# Side-chain replacements in a nanobody against a bacterial acyl carrier protein

The nanobody covers a mostly helical face of a bacterial acyl carrier protein, where acidic side chains lie among hydrophobic ones. All structures and effects here are computed from predicted complexes, and none is measured.

Target sequence: MSHQSESEEHALTDKETIVKELKKVLVEDLFVSIPEGEIKLEDSIASDLGVDSVGLIELVTILEEKYGIEISSDEAASENLRTLDRLSSLVLAKIAARGDEPVVSESRG

Starting nanobody: QVQLVESGGGLVQAEGSLRLSCLVSGDVSSLRIMGWYRQAPGKQREFVARIFGDVLTRYADSVRGRFTISKDNSKKTLYLQMGSLQPEDTAVYYCRLEYRGSYWGQGTQVTVSS

Folding the sequences together gives this model.
């Protein structure tokens, strides 16, 4: 009987990791009063979490620095900042589009 | 690696002034998000001031109007000008940089005597 339950850890560069970091930023840097564990993907960043317009600018700036991405003012003014779900998807897309192309093999020189 | 080194702390009389400096060194290409925090004995570290880019600033209510945060990008240095100091401002002051994670200095002690 193989030991399937001793599954190997998988390195995840994915939306779940980004969502976890976003919740930390909201609580620790933007001082959202809802505990990190109670923040939901569908929460509205402005109305449910209480982040005002200045806080949204700060949030975007923090994410740009944390992930080395650029979020345009058009993107920041769109539905992308409505919820954690949409914002995390934007961040994931910007990371992918930034030129994090599939790793070119080191052996190809 | 990135290092932050605070300086400018010391002992000062109430109503006095101090200017703190935080020198950033190492391989860093952006100083867009920097701030000051402080920790008094027996208390949790608390926010004091933050600057986003060169213009957007935020201050704790307890220091608004008395403290001014500023930055000189060419010198890679963050400043905190502290005026009208009171005994309750006594704390270790820490510099923070957000750049692919958070970096903290070792802190500089500010002691305000009455």
């Amino acid at each position: 009987m193989s030991h399937q339950s001793e599954s190997e850890e998988h390195a995840l560069t994915d939306k779940e990791t980004i969502v976890k970091e976003l919740k930390k930023v909201l609580v620790e840097d933007l001082f959202v009063s809802i505990p990190e564990g109670e923040i939901k993907l569908e929460d509205s960043i402005a109305s449910d979490l209480g982040v005002d317009s200045v806080g949204l600018i700060e949030l975007v700036t923090i994410l740009e620095e944390k992930y080395g991405i650029e979020i345009s003012s058009d993107e920041a003014a769109s539905e992308n900042l409505r919820t954690l779900d949409r914002l995390s998807s934007l961040v994931l897309a910007k990371i992918a589009a930034r030129g994090d192309e599939p790793v070119v093999s080191e052996s190809r020189g | 690696q990135v290092q932050l080194v605070e300086s400018g702390g010391g002992l000062v009389q109430a109503e006095g002034s101090l200017r703190l400096s935080c020198l950033v060194s190492g391989d860093v290409s952006s100083l867009r998000i920097m701030g000051w925090y402080r920790q008094a004995p027996g208390k949790q570290r608390e926010f004091v001031a933050r600057i986003f880019g060169d213009v957007l600033t935020r201050y704790a209510d307890s220091v608004r109007g008395r403290f001014t945060i500023s930055k000189d990008n060419s010198k890679k240095t963050l400043y905190l000008q502290m005026g009208s100091l009171q005994p309750e401002d006594t704390a270790v002051y820490y510099c923070r940089l957000e750049y692919r994670g958070s970096y903290w200095g070792q802190g500089t002690q500010v002691t305000v005597s009455s």

Numbering is sequential along each chain, without an antibody scheme. The covered surface includes target V54, I57, E58, T61, I62, E64, E65 and K66, all in helices, along with D29 and the loop residue F31. The binder's CDR1 lies near T61 through E65, CDR2 spans D29 and V54 through I62, and CDR3 reaches D29, E65 and K66. Replacements always refer to the binder, and each variant is built on and compared with the best design so far.

## CDR2 at target D29

R50Y lowers predicted affinity sharply. In the starting design, R50 of CDR2 donates a hydrogen bond to the backbone of target D29. With tyrosine, the complex cannot be modelled reliably. A rigid, uncharged ring may be a poor substitute for a flexible cation on this acidic surface.

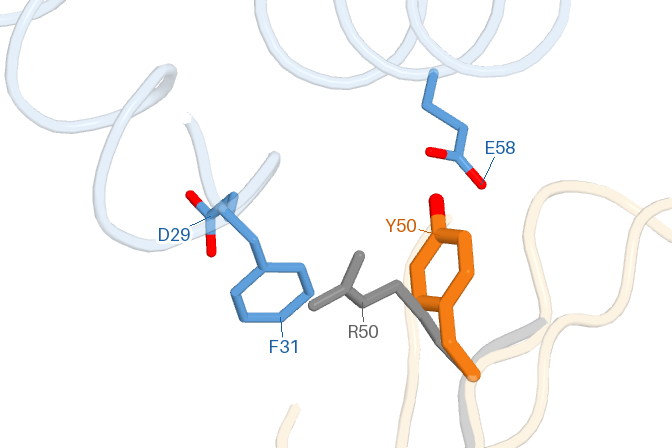
R50Y laid onto the earlier design's pose near target D29, F31 and E58, with the old side chain in gray, the new one in orange and target residues in blue. Dashes in these pictures mark polar contacts in a single prediction; the text counts only contacts that most of the models share.

R50Q is also predicted to be strongly deleterious, and again no dependable binding arrangement emerges. Glutamine can donate hydrogen bonds but is shorter and neutral, which suggests that the site needs arginine's reach or charge as well.

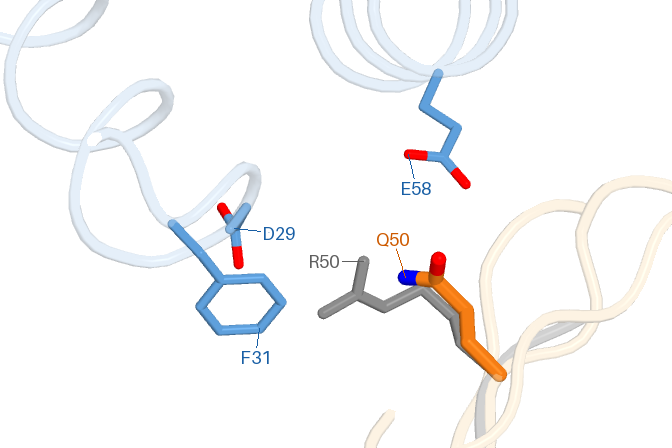
R50Q laid onto the earlier pose, with target D29, F31 and E58.

## CDR1, CDR2 and CDR3 along the target's helical face

S30L is predicted to be neutral. S30 in CDR1 hydrogen-bonds to target E65, whereas leucine finds no lasting partner. The bond appears to contribute little, and serine stays.

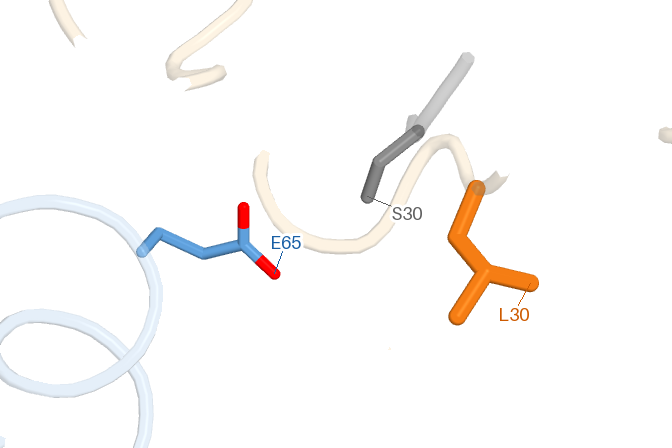
S30L beside target E65.

With F52L+Y99R, predicted affinity rises. In CDR2, F52 packs against target E58, T61 and I62, and the smaller leucine keeps E58 and T61. In CDR3, position 99 only grazes target E65 as either tyrosine or arginine, while binder E98 loses its salt bridge to target K66. Added positive charge near the acidic helix could help, as could a better fit at 52, but the effects cannot be separated. Both replacements are carried forward.

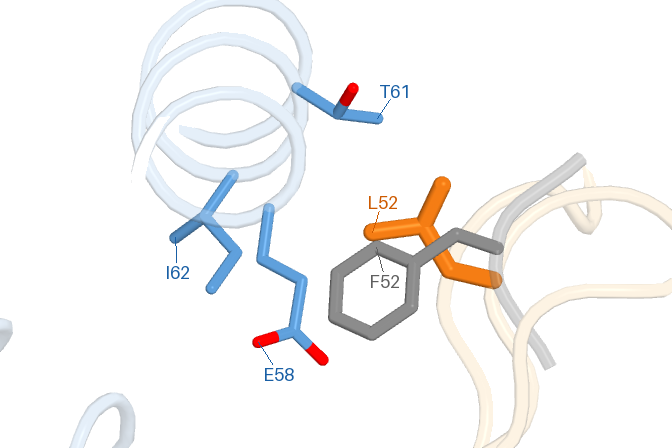
F52L with target E58, T61 and I62.

The L56Y variant is expected to be a weaker binder. L56 in CDR2 rests on target V54, and tyrosine lies against I57 instead. The larger ring may fit this hydrophobic spot less well than a compact aliphatic group.

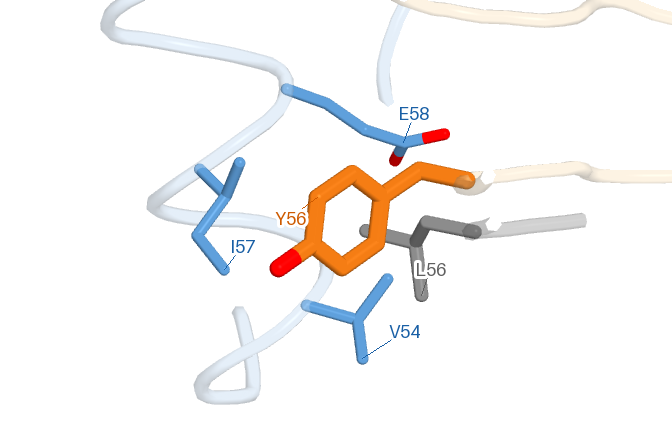
L56Y with target V54, I57 and E58.

R32L weakens the modelled interaction. R32 in CDR1 forms salt bridges with target E64 and E65 and also packs along E65. Leucine packs against T61 and E65 but cannot pair with a carboxylate, so nonpolar contact seems not to compensate for the missing charge.

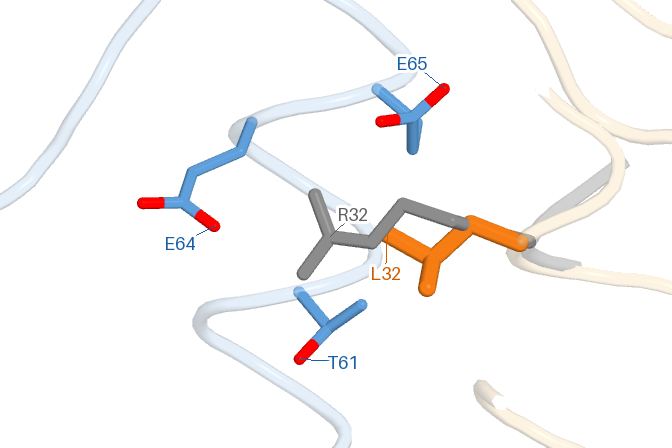
R32L with target T61, E64 and E65.

S30N leaves predicted affinity essentially unchanged. Asparagine hydrogen-bonds to target E65 as serine does, a like-for-like polar exchange that is not retained.

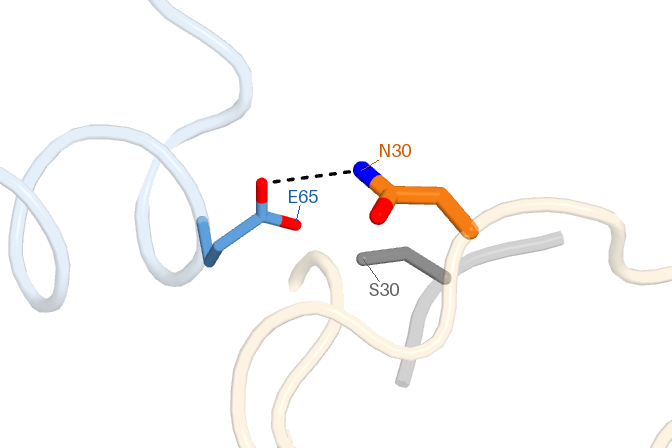
S30N beside target E65.

Predicted affinity decreases with R58K. Arginine at this CDR2 position packs against target F31 and forms a salt bridge with target E58. Lysine does the same, so the contacts alone do not explain the loss. Arginine's flat guanidinium group may sit better against the aromatic ring and offer better hydrogen-bond geometry.

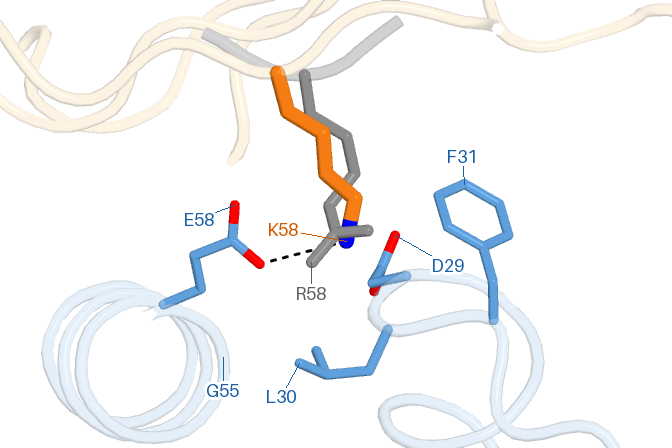
R58K among target D29, L30, F31, G55 and E58.

L52S is predicted to be neutral. Leucine's packing against target E58 and T61 shrinks to a marginal contact between serine and E58. That packing therefore seems dispensable in this design, although leucine remains in place.

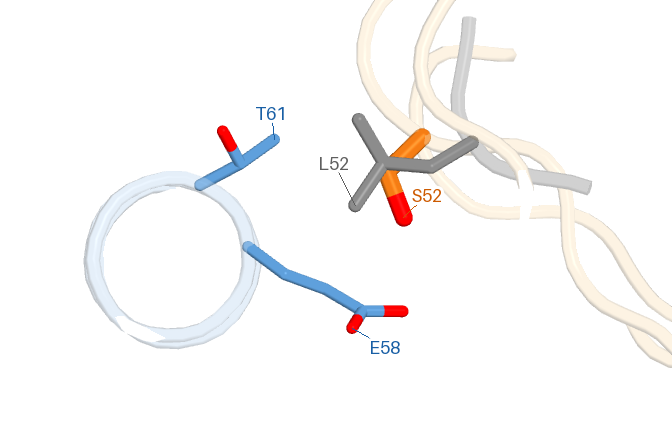
L52S with target E58 and T61.

For S30N+R32N, the modelled interaction gets weaker. N30 keeps the hydrogen bond to target E65, and N32 both hydrogen-bonds to and packs against that glutamate, but the salt bridges to E64 and E65 are gone. Since S30N alone is predicted to be neutral, R32N is the likely cause: an uncharged hydrogen bond apparently cannot replace the ion pairs.

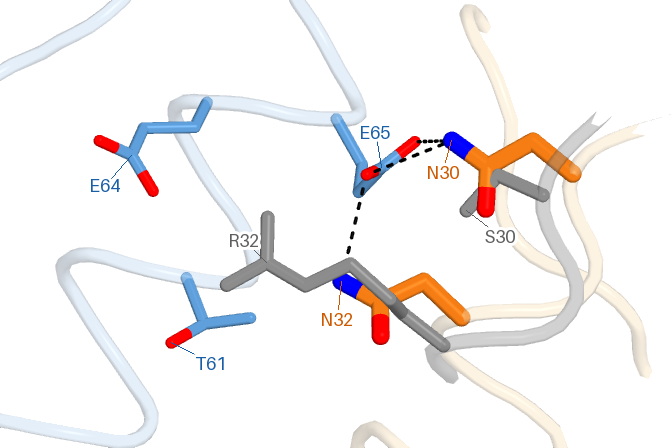
S30N+R32N with target T61, E64 and E65.

## Binder positions facing target D29

R50E causes a large fall in predicted affinity. In the best design so far, R50 packs against target D29, hydrogen-bonds to its backbone and forms a salt bridge with target E58. The glutamate variant yields no trustworthy placement, plausibly because it brings negative charge between acidic residues. Like tyrosine and glutamine, it lacks the long cationic side chain that this site seems to need.

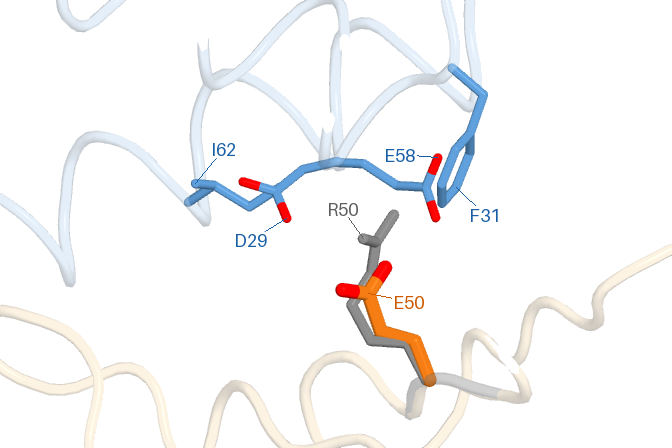
R50E laid onto the earlier pose, with target D29, F31, E58 and I62.

R96N has little effect on predicted affinity. R96 in CDR3 forms a salt bridge with target D29, while asparagine makes no consistent contact. A salt bridge in a model is thus not necessarily an important one. Arginine is kept.

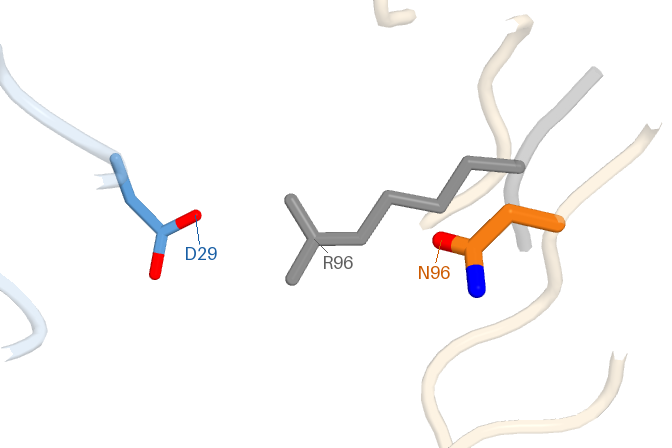
R96N beside target D29.

## CDR1 and its surroundings near target E65

I33L is predicted to be beneficial. I33 in CDR1 packs against target T61, I62 and E65, and leucine retains I62 and E65. Elsewhere, binder R99 gains a salt bridge to target E65, and binder L56 loses contact with V54. Moving the side-chain branch away from the backbone may let the loops settle more favorably on the helix, so the gain could be indirect. L33 joins L52 and R99 in the best design so far.

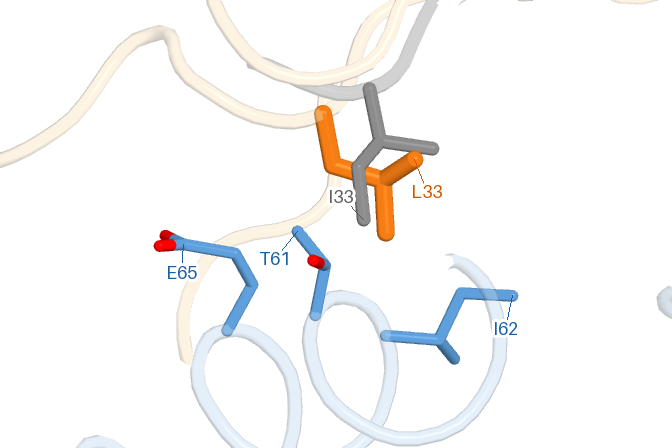
I33L with target T61, I62 and E65.

Predicted affinity falls with S30D+S102D. D30 loses serine's hydrogen bond to target E65. In CDR3, S102 only brushes target S107, and D102 has no persistent contact. The binder also shifts: its R32 and L33 gain packing on T61 and its L56 moves from E58 to V54, while R32 stops packing on E65 and binder E98 leaves K66. Because S30L loses the same hydrogen bond without a predicted cost, added negative charge against an acidic target is a likelier explanation, though neither aspartate is tested alone.

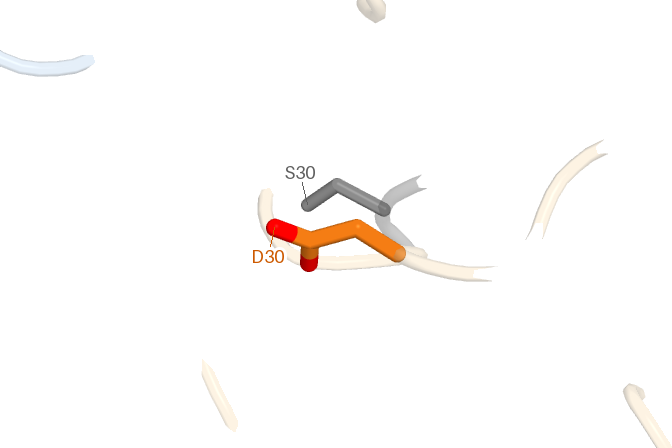
S30D with the old binder laid onto the new pose and no target residue near enough to be drawn.

R32A is expected to give a weaker binder. Alanine still touches target E65 but gives up the salt bridges to E64 and E65, again pointing to arginine's charge as the useful feature.

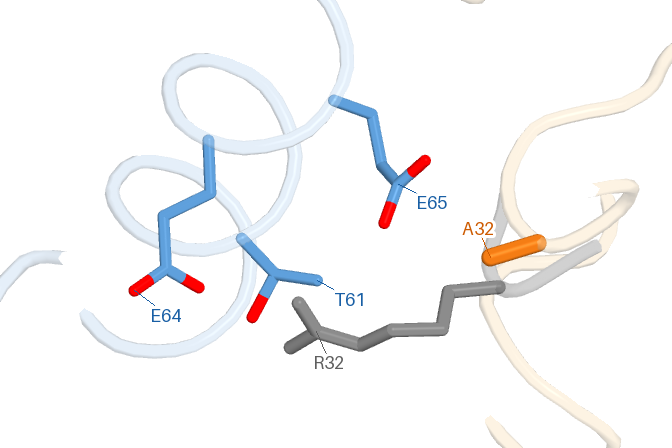
R32A with target T61, E64 and E65.

## CDR1 and CDR2 across target I57 to E65

With L52Q, predicted affinity drops steeply. Leucine lies against target E58 and T61, whereas the glutamine variant has no reliably modelled complex. Lost packing is an insufficient explanation, since serine is tolerated here in an earlier design. A longer polar side chain might be hard to accommodate against the helix, but there are no dependable contacts to support this.

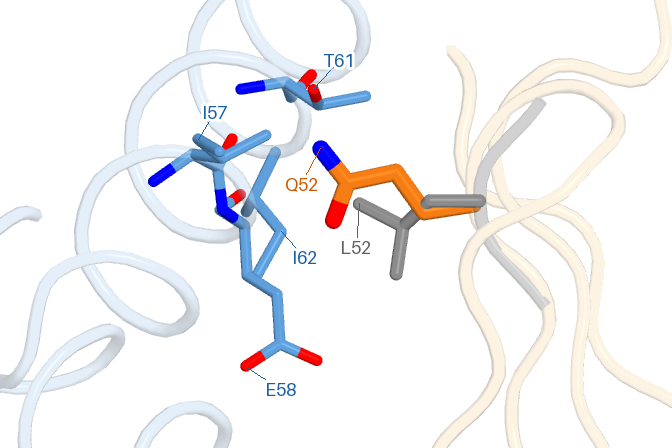
L52Q laid onto the earlier pose, with target I57, E58, T61 and I62.

The modelled interaction becomes much weaker with R32S. Serine keeps some packing on target E65 and, like leucine, asparagine and alanine, forms no salt bridge to E64 or E65. The contacts do not show why it fares worse than alanine.

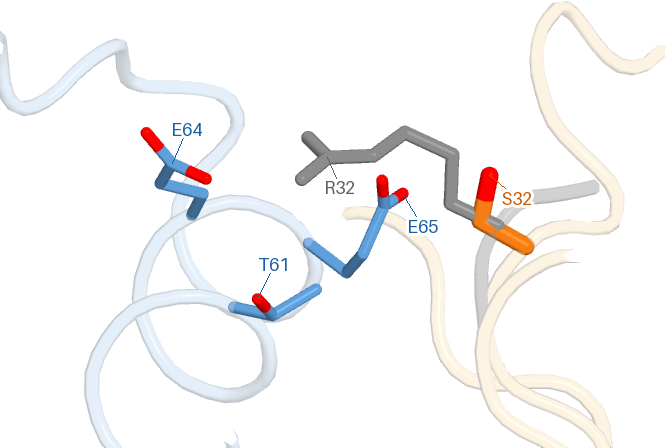
R32S with target T61, E64 and E65.

## CDR2 and CDR3 on the target's helices

L56M+Y103N is predicted to be deleterious. L56, which now packs against target E58, gives way to a methionine against I57. In CDR3, Y103 lightly touches target V104 and S107, and asparagine has no stable contact. The binder repositions, losing the salt bridge from its R99 to E65 and the packing of its R100 on target G68. Those losses may account for the result, but they cannot be assigned to either replacement.

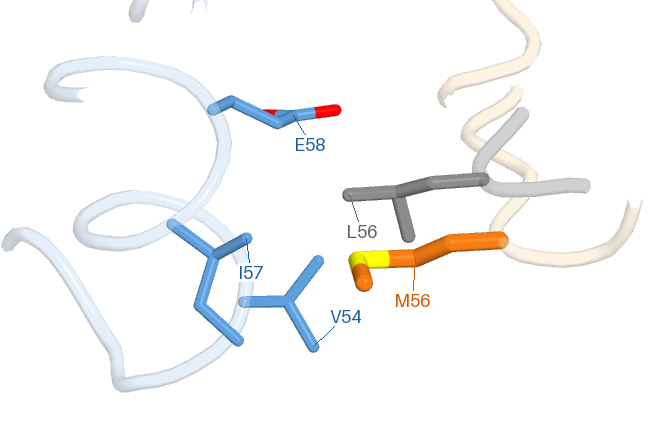
L56M with target V54, I57 and E58.

E98W produces a large increase in predicted affinity. E98 in CDR3 merely packs against target K66, its salt bridge having been lost earlier. Tryptophan hydrogen-bonds to target D29 and packs against D29 and I62. The binder shifts so that its R32 and L33 pack on T61 instead of E65, its L52 reaches I57, and its L56 leaves E58. The indole probably suits this site by combining a broad nonpolar face with a hydrogen-bond donor, and removing a negative charge may also help. The replacement is kept.

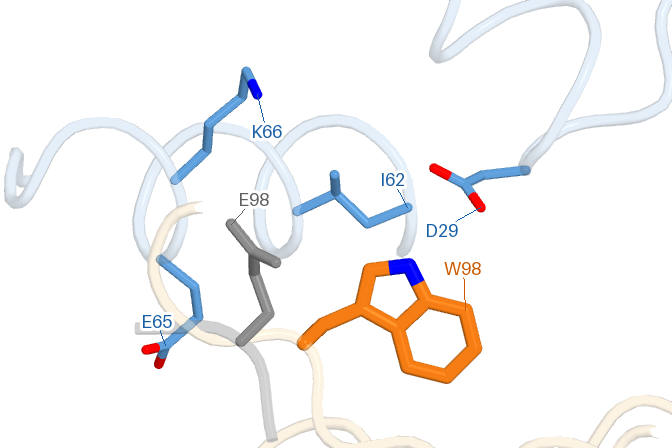
E98W with target D29, I62, E65 and K66.

## The complete interface

The best design overall carries I33L+F52L+E98W+Y99R. Its interface is modelled with confidence, and it is expected to be a much stronger binder than the starting nanobody.

Final nanobody: QVQLVESGGGLVQAEGSLRLSCLVSGDVSSLRLMGWYRQAPGKQREFVARILGDVLTRYADSVRGRFTISKDNSKKTLYLQMGSLQPEDTAVYYCRLWRRGSYWGQGTQVTVSS

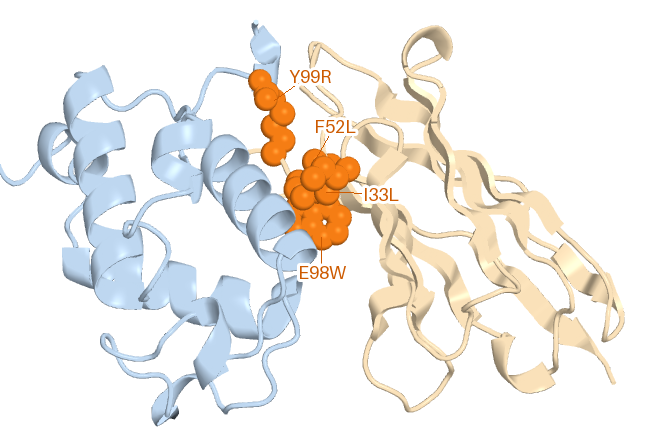
The whole final complex, with the target in pale blue, the binder in pale orange and side chains that differ from the start as orange spheres.

The predictions favor a binder that meets this target's carboxylates with arginines and covers the nonpolar surface between them. Binder R50 engages the target's D29 backbone and E58, R58 pairs with target E58 while lying against F31, and R32 pairs with E64 and E65. Every replacement tried at these positions lowers predicted affinity, even lysine at 58. Binder R99 also pairs with E65, although its own contribution is not isolated.

For packing, the predictions favor tryptophan at binder position 98, against target D29 and I62, and leucine at 33, against T61 and I62. Leucine is also preferred over tyrosine at 56, near V54 and I57, while position 52 accepts leucine or serine. Binder F47 on target F31 and the backbone hydrogen bond from binder R100 to E65 are present in the starting and final models but remain untested. The S30 hydrogen bond and the R96 salt bridge appear dispensable.

The models argue against removing the arginines at 32, 50 and 58, placing glutamine at 52, and adding acidic side chains that face this already acidic surface.